# Designing a minibinder against a Microlunatus Asp23 family protein

The target was an Asp23 family protein (cell envelope-related function) from Microlunatus, possibly a single domain of it.

Target sequence: MSATHAELRAATDDLRDRLAEATVAVDGVVRLEPTLRNALRRLQAGTTVLAGGQVARSAADGIELHRRVAVVDVVDVHVDLAVSPVRPASATARDVRAALTRVLRESGLEPGRLAVAVLSVER

Starting binder sequence: SSPTKVSIVDENGDLLIEFEFDDGVSLRVRLPLDDGDEIEVTLRDYDTDDPDEFFEQVIRDVLGDPNIDREAAKAEFKAARAIARAN

Predicted structure:
Amino acid sequence: MSATHAELRAATDDLRDRLAEATVAVDGVVRLEPTLRNALRRLQAGTTVLAGGQVARSAADGIELHRRVAVVDVVDVHVDLAVSPVRPASATARDVRAALTRVLRESGLEPGRLAVAVLSVER
Amino acid sequence: SSPTKVSIVDENGDLLIEFEFDDGVSLRVRLPLDDGDEIEVTLRDYDTDDPDEFFEQVIRDVLGDPNIDREAAKAEFKAARAIARAN
Repeated sequence: MSATHAELRAATDDLRDRLAEATVAVDGVVRLEPTLRNALRRLQAGTTVLAGGQVARSAADGIELHRRVAVVDVVDVHVDLAVSPVRPASATARDVRAALTRVLRESGLEPGRLAVAVLSVER
Repeated sequence: SSPTKVSIVDENGDLLIEFEFDDGVSLRVRLPLDDGDEIEVTLRDYDTDDPDEFFEQVIRDVLGDPNIDREAAKAEFKAARAIARAN
């Protein structure tokens, strides 16, 4: 039995929200910087919901696909940060990576690539 | 053309910090992690009135107080910056 596309997107949106919440709670993080990818994702989410009826196409093809458990369970995360200068950006970024790891594992997932970029150090 | 890089290593020869000067308006600073990932810091206003103070600010803001030869690293930083600006 498979979750619907809407259920999978809602679970992904919930995970994204929890990752963001944990990141902003890290000492030294001022804010997450919005990205063009997130803006496009929000626009496409409206379009994707309307196109969600395409799920039957891949299942109806009669092709048996084997999904690797590690591929399904492994999540890559990228965050862009503005950080405070009161501690080194390296220390803040390491703490963010630890927070992302905890949220993923609490959600039954394994971290893949966790890319933390510091775009600014706010004075 | 090719970016100009300055790599500073720790006592074990492992990369501690890497500066990369691009043709654009930003300086990328990369710090490798134990698991093969990197932390990347992008600084926008790095080409300012006082490059010595800028270098010290970058090191303090990114690394805090690392155990490195600051004068040697600063000299390499300024030399690489001059090369990148000439290209």

Nothing was measured in the laboratory; all structures and effects on binding are a model's predictions.

## Helix 1 and the pairing strand

Trial 1 mutated the binder's arginine 60 to tyrosine and valine 62 to isoleucine, and was predicted to weaken binding. Both sat in helix 1. Arg60 had lain near the like-charged target Arg123, whereas Tyr60 only grazed target Pro85. Ile62 kept the hydrogen bonds to target Ser90 and added a backbone bond to target Ala89. These seemingly helpful changes did not explain the loss, and the starting design remained the parent sequence.

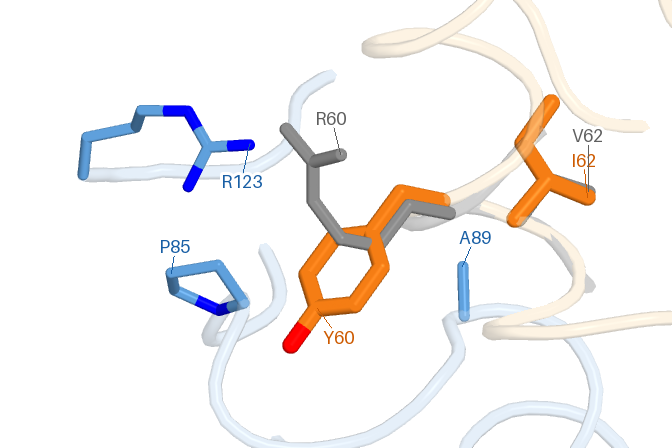
Valine 62 to isoleucine and arginine 60 to tyrosine near target Pro85, Ala89 and Arg123, with old side chains gray, new ones orange and target residues blue. Only one of the repeated predictions is pictured each time, with dashes for its possible hydrogen bonds; a bond that most other predictions lack is treated as absent in the text.

Trial 2 changed glutamate 38 to lysine and arginine 44 to histidine in strand 4, which paired with a target strand. Predicted binding weakened sharply, and the model could no longer place the binder reliably. Binder Glu38 had only brushed target Val116, and Arg44 target Leu119 and Ser120, so lost contacts explained little. Reversing a charge near the target's arginines may have mattered.

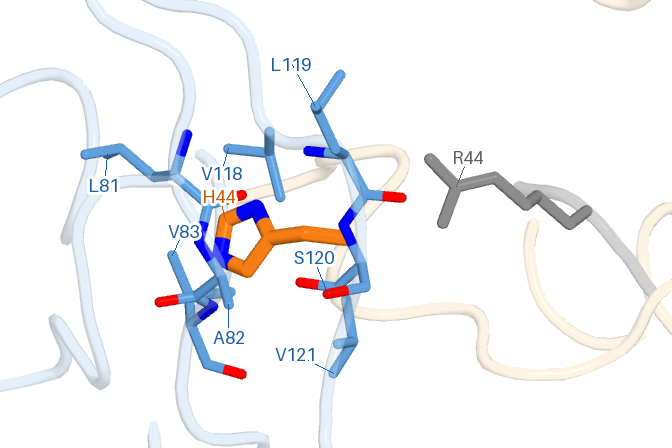
Arginine 44 to histidine, overlaid on the parent pose, near target Val118, Leu119 and Ser120.

Trial 3 combined leucine 33 to phenylalanine, glutamate 38 to aspartate, glutamate 40 to serine and aspartate 61 to tyrosine. It was predicted to weaken binding greatly, leaving the pose uncertain. Binder Leu33 had packed against target Arg97, and Glu40 had formed backbone hydrogen bonds with target Val116 and Val118. Binder Asp61 had bonded to the backbone of target Ala89, touched Val121 and formed a salt bridge with Arg123, which neutral tyrosine could not replace.

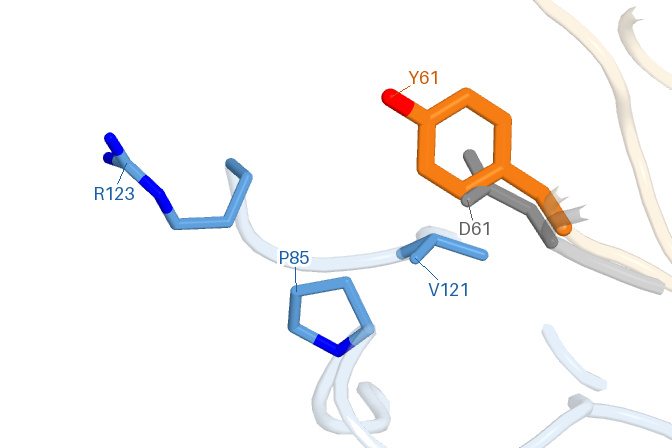
Aspartate 61 to tyrosine beside target Pro85, Val121 and Arg123.

In trial 4, proline 32 to tyrosine, aspartate 37 to alanine, glutamate 38 to methionine and aspartate 61 to tyrosine brought a large predicted weakening of binding. No dependable complex emerged. Binder Pro32 had made no lasting contact, but Asp37 had formed a salt bridge with target Arg97, rested against Arg113 and hydrogen-bonded to the Leu114 backbone. Removing three acids opposite an arginine-rich surface was a plausible cause.

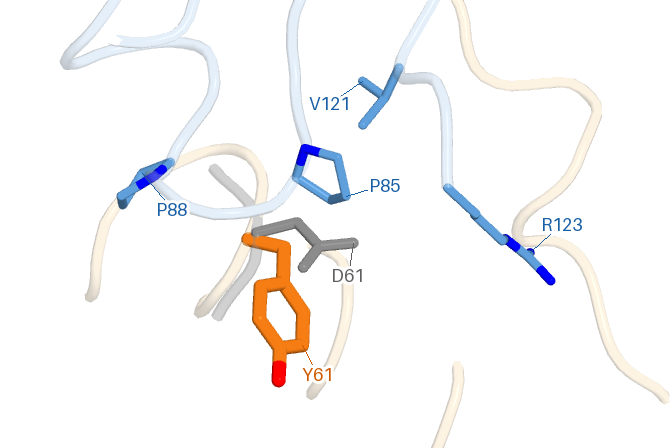
Aspartate 61 to tyrosine near target Pro85, Pro88, Val121 and Arg123.

Trial 5 took leucine 31 to arginine, leucine 33 to serine, glutamate 40 to aspartate and valine 62 to alanine. Binding was predicted to be far weaker, with no settled placement. The two strand 3 leucines had rested on the target helix, at Ser90 and Arg97 respectively. Polar replacements may have spoiled that packing, while aspartate, a poor strand former, may have loosened strand 4.

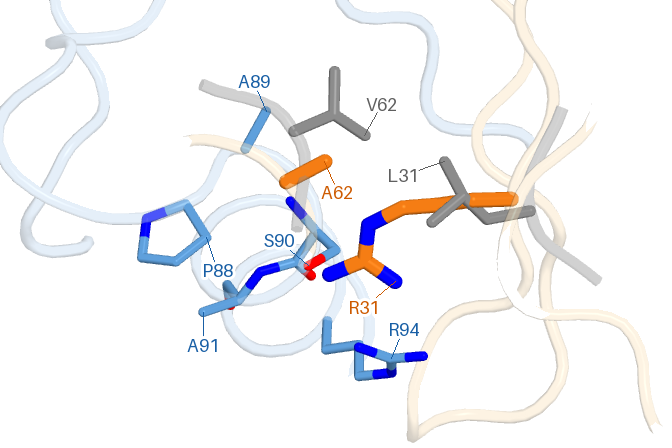
Valine 62 to alanine and leucine 31 to arginine, overlaid on the parent pose, near target Ala89, Ser90 and Arg94.

## The acidic loop and its flanking strands

Trial 6 paired aspartate 35 to alanine with arginine 60 to tyrosine and was predicted to weaken binding severely. The binder lost its defined position. Its Asp35, in the loop between strands 3 and 4, had formed a salt bridge with target Arg97. Because Tyr60 had allowed a defined complex in trial 1, the missing acid was the likelier cause, although it was not tested alone.

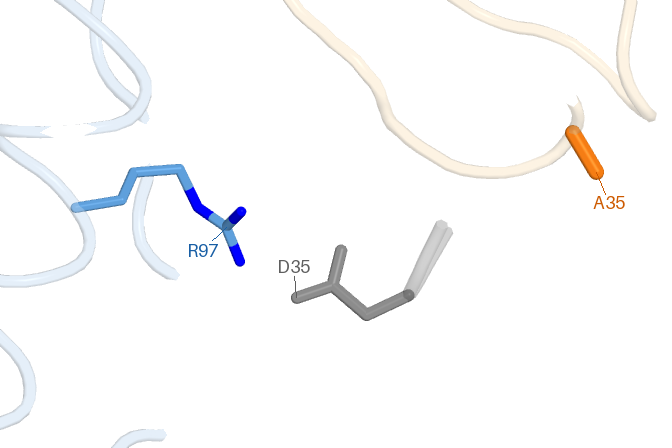
Aspartate 35 to alanine, overlaid on the parent pose, opposite target Arg97.

With glutamate 40 to proline and threonine 42 to valine, trial 7 weakened predicted binding markedly. The binder's placement became unreliable. Both original residues had hydrogen-bonded through their backbones to target Val118. Valine generally suits a strand, but proline lacks an amide hydrogen and restricts the backbone, so it probably disrupted the pairing.

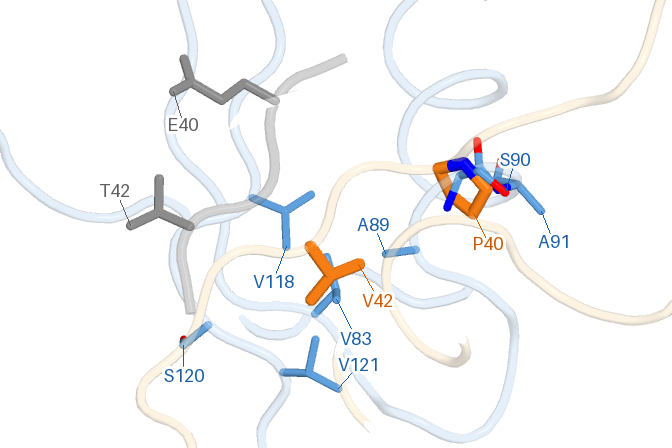
Glutamate 40 to proline and threonine 42 to valine, overlaid on the parent pose, near target Val118 and Ser120.

Trial 8 introduced leucine 31 to phenylalanine, arginine 44 to methionine, glutamine 57 to lysine and arginine 60 to leucine. The model predicted much weaker binding and found no convincing pose. Binder Gln57 had packed against target Arg123, where lysine would bring a repelling charge, and Phe31 may have been too bulky beside target Ser90. The four effects could not be separated.

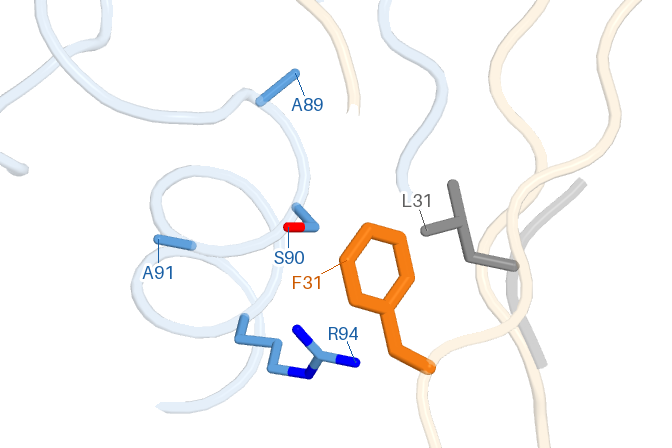
Leucine 31 to phenylalanine, overlaid on the parent pose, near target Ser90 and Arg94.

Trial 9 mutated leucine 33 to glutamine, aspartate 37 to methionine, glutamate 38 to tryptophan and isoleucine 39 to glutamine. These were predicted to weaken binding substantially, and the docking was unresolved. Binder Ile39 had packed against target Ala93 and Arg94. The variant made two hydrophobic contact residues polar and removed two acids, probably mismatching both the target helix and its charges.

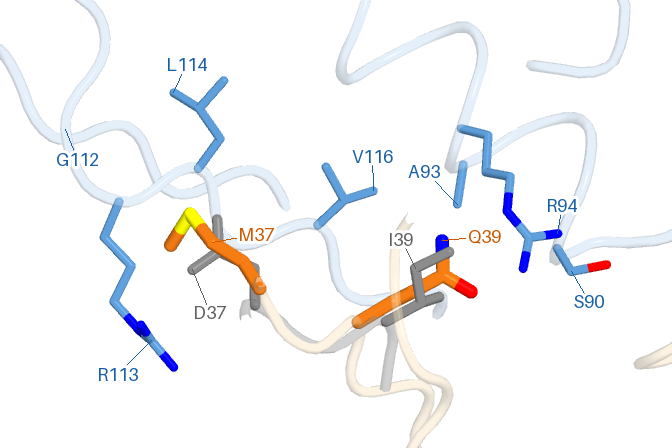
Isoleucine 39 to glutamine and aspartate 37 to methionine, overlaid on the parent pose, near target Ala93, Arg94 and Arg113.

Aspartate 37 to glutamate and valine 62 to arginine, in trial 10, were predicted to weaken binding heavily. No trustworthy pose remained. The first mutation lengthened an acid while preserving its charge. The second put a long, charged side chain where the binder's backbone met target Ser90, possibly disturbing the end of helix 1.

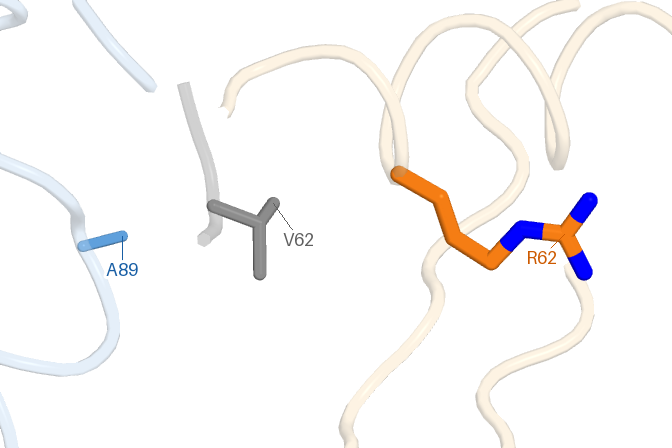
Valine 62 to arginine, overlaid on the parent pose, beside target Ala89.

Trial 11 changed glutamate 38 to threonine and isoleucine 39 to aspartate. Predicted binding again became far weaker, without a well-defined complex. Binder Glu38 had contributed little contact, but Asp39 placed a charge where isoleucine had covered target Ala93. Burying a carboxylate is costly, and that may have outweighed any attraction to nearby arginines.

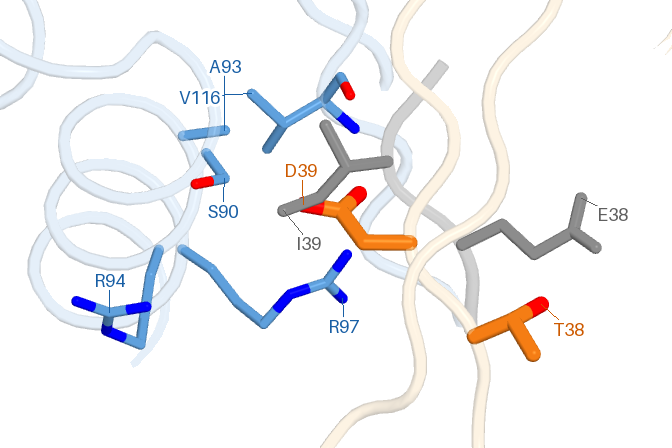
Isoleucine 39 to aspartate and glutamate 38 to threonine near target Ala93, Arg94 and Val116.

## The end of helix 1

Trial 12 made aspartate 61 to asparagine and valine 62 to threonine, and was predicted to weaken binding strongly. The pose was left in doubt, although both replacements roughly preserved shape. Asparagine could not form the salt bridge with target Arg123, and threonine made a hydrophobic position polar, so charge or polarity probably mattered more than size.

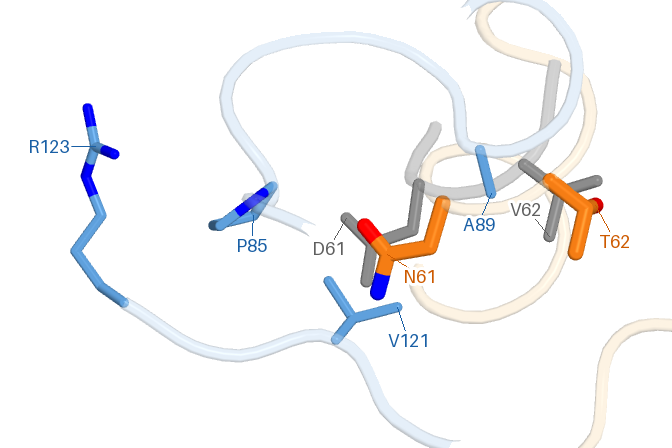
Aspartate 61 to asparagine and valine 62 to threonine near target Ala89, Val121 and Arg123.

In trial 13, aspartate 35 to histidine and glycine 64 to tyrosine greatly weakened predicted binding. The model could not settle on a complex. Histidine removed the loop's negative charge opposite target Arg97. Binder Gly64, just beyond helix 1, had skimmed target Pro88, and an aromatic ring may not have fitted there.

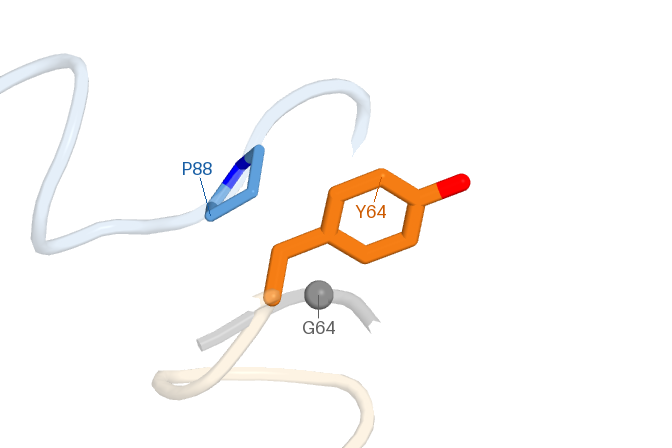
Glycine 64 to tyrosine, overlaid on the parent pose, beside target Pro88.

## Strands 3 and 4 and the surrounding loops

Trial 14 mutated leucine 31 to isoleucine and aspartate 37 to glutamate, and was predicted to strengthen binding greatly. Binder Ile31 touched target Ser90 and Arg94 only lightly, where leucine had packed on Ser90. Glu37 gave up aspartate's bonds to target Arg97 and Leu114 and formed a salt bridge with Arg113, perhaps through its longer reach. Binder Leu43 also took over from Asp61 in packing against target Val121.

Neither mutation could be credited alone, but the presence of Glu37 here pointed to Arg62 as the likely problem in trial 10. This variant became the parent sequence.

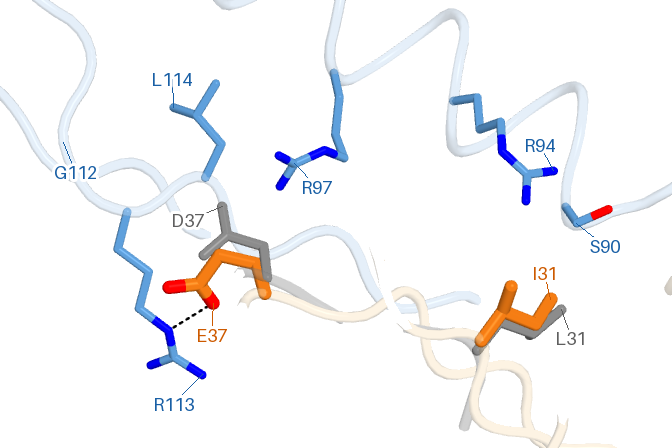
Aspartate 37 to glutamate and leucine 31 to isoleucine near target Ser90, Arg94, Arg97 and Arg113.

Trial 15 combined leucine 43 to isoleucine, glutamine 57 to serine, leucine 63 to isoleucine and glutamate 71 to alanine. Binding was predicted to be much weaker than with the new parent sequence. Binder position 43 lost its contact with target Val121, and the shorter Ser57 no longer reached target Arg123. Glu37 shifted toward target Arg97, losing its salt bridge with Arg113. Ile63 gained a backbone hydrogen bond to target Ser90, apparently too little compensation, while position 71 stayed out of contact.

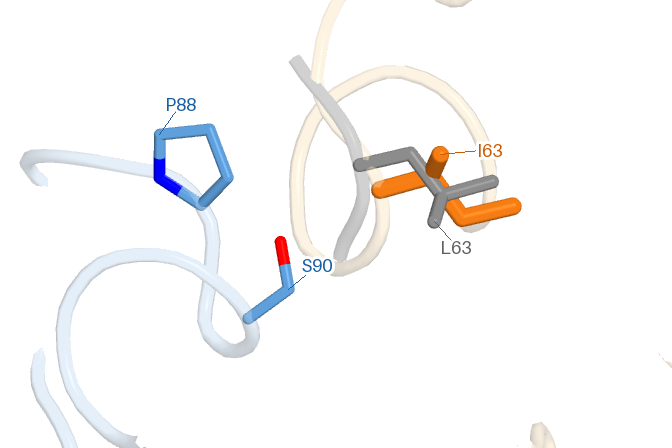
Leucine 63 to isoleucine near target Pro88 and Ser90.

Valine 9 to arginine and glutamate 40 to proline, in trial 16, were predicted to weaken binding drastically. No reliable pose survived. Binder Val9, in strand 1, had made no steady target contact, though arginine there might have disturbed the fold. As in trial 7, proline probably broke the backbone pairing with target Val118.

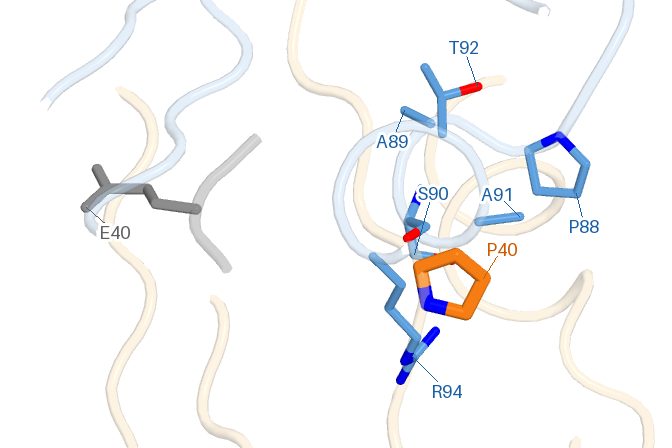
Glutamate 40 to proline, overlaid on the parent pose, with target Ala89, Ser90 and Arg94.

Trial 17 introduced glutamate 40 to tryptophan, threonine 42 to tyrosine, tyrosine 46 to tryptophan and arginine 60 to tyrosine. It was predicted to weaken binding. Binder Trp40 and Tyr42 kept the backbone bonds to target Val118, and Tyr42 still packed on target Leu119, but Trp46 and Tyr60 lost their predecessors' light contacts. Binder Val41 and Leu43 stopped packing on target Ala89 and Val121, while Leu33, Glu37 and Asp61 gained contacts with target Arg94, Arg97 and Val121, respectively. The larger rings seemed to shift the interface without improving its fit.

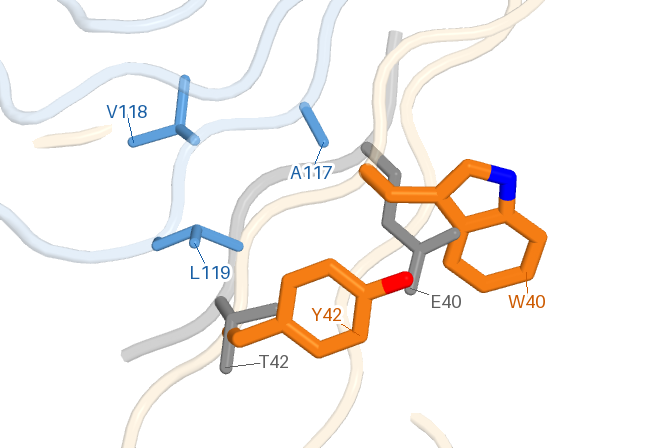
Threonine 42 to tyrosine and glutamate 40 to tryptophan beside target Ala117, Val118 and Leu119.

Trial 18 changed serine 7 to proline, leucine 43 to isoleucine, glycine 64 to alanine and arginine 85 to lysine. These were predicted to strengthen binding. Binder Ala64 packed against target Pro88 and made a backbone hydrogen bond to target Ser90, suggesting that a methyl group suited this spot. Ile43 kept its contact with target Val121, so isoleucine alone probably did not explain the loss in trial 15. Binder Asp61 regained its Val121 contact, Val62 lost a backbone bond to target Ala89, and positions 7 and 85 made no steady contact. No mutation was isolated, and all four were retained.

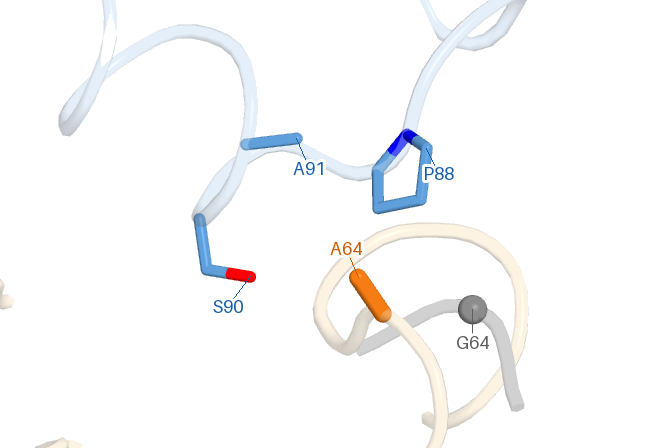
Glycine 64 to alanine near target Pro88, Ser90 and Ala91.

## What the target wants from a binder

The best design carried the six mutations of trials 14 and 18. It had a confidently modelled interface and was predicted to bind far more strongly than the starting design.

Final binder sequence: SSPTKVPIVDENGDLLIEFEFDDGVSLRVRIPLDDGEEIEVTIRDYDTDDPDEFFEQVIRDVLADPNIDREAAKAEFKAARAIAKAN

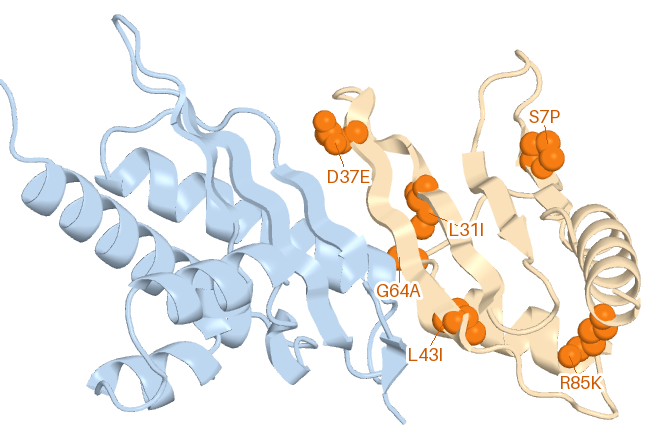
The final complex, with the target pale blue, the binder pale orange and side chains that differ from the start as orange spheres.

The predictions favored a binder strand paired with target Val118 through the backbones of positions 40 and 42. Aliphatic residues supplied the packing: binder Leu33 on target Arg97, Ile39 on Ser90 and Ala93, Val41 on Ala89 and Val118, and Ile43 on Val121. Around them, three binder acids met three target arginines: Asp35 with Arg97, Glu37 with Arg113, and Asp61 with Arg123, against which binder Gln57 also packed. At the end of helix 1, the favored arrangement was Asp61 and Val62 bonding through their backbones to target Ala89 and Ser90, followed by a small Ala64 against target Pro88.

The predictions disfavored variants that neutralized those acids, put proline at position 40, made positions 33, 39 or 62 polar, or placed a large ring at 31 or 64. Since every trial combined mutations, these preferences remained inferences about individual positions.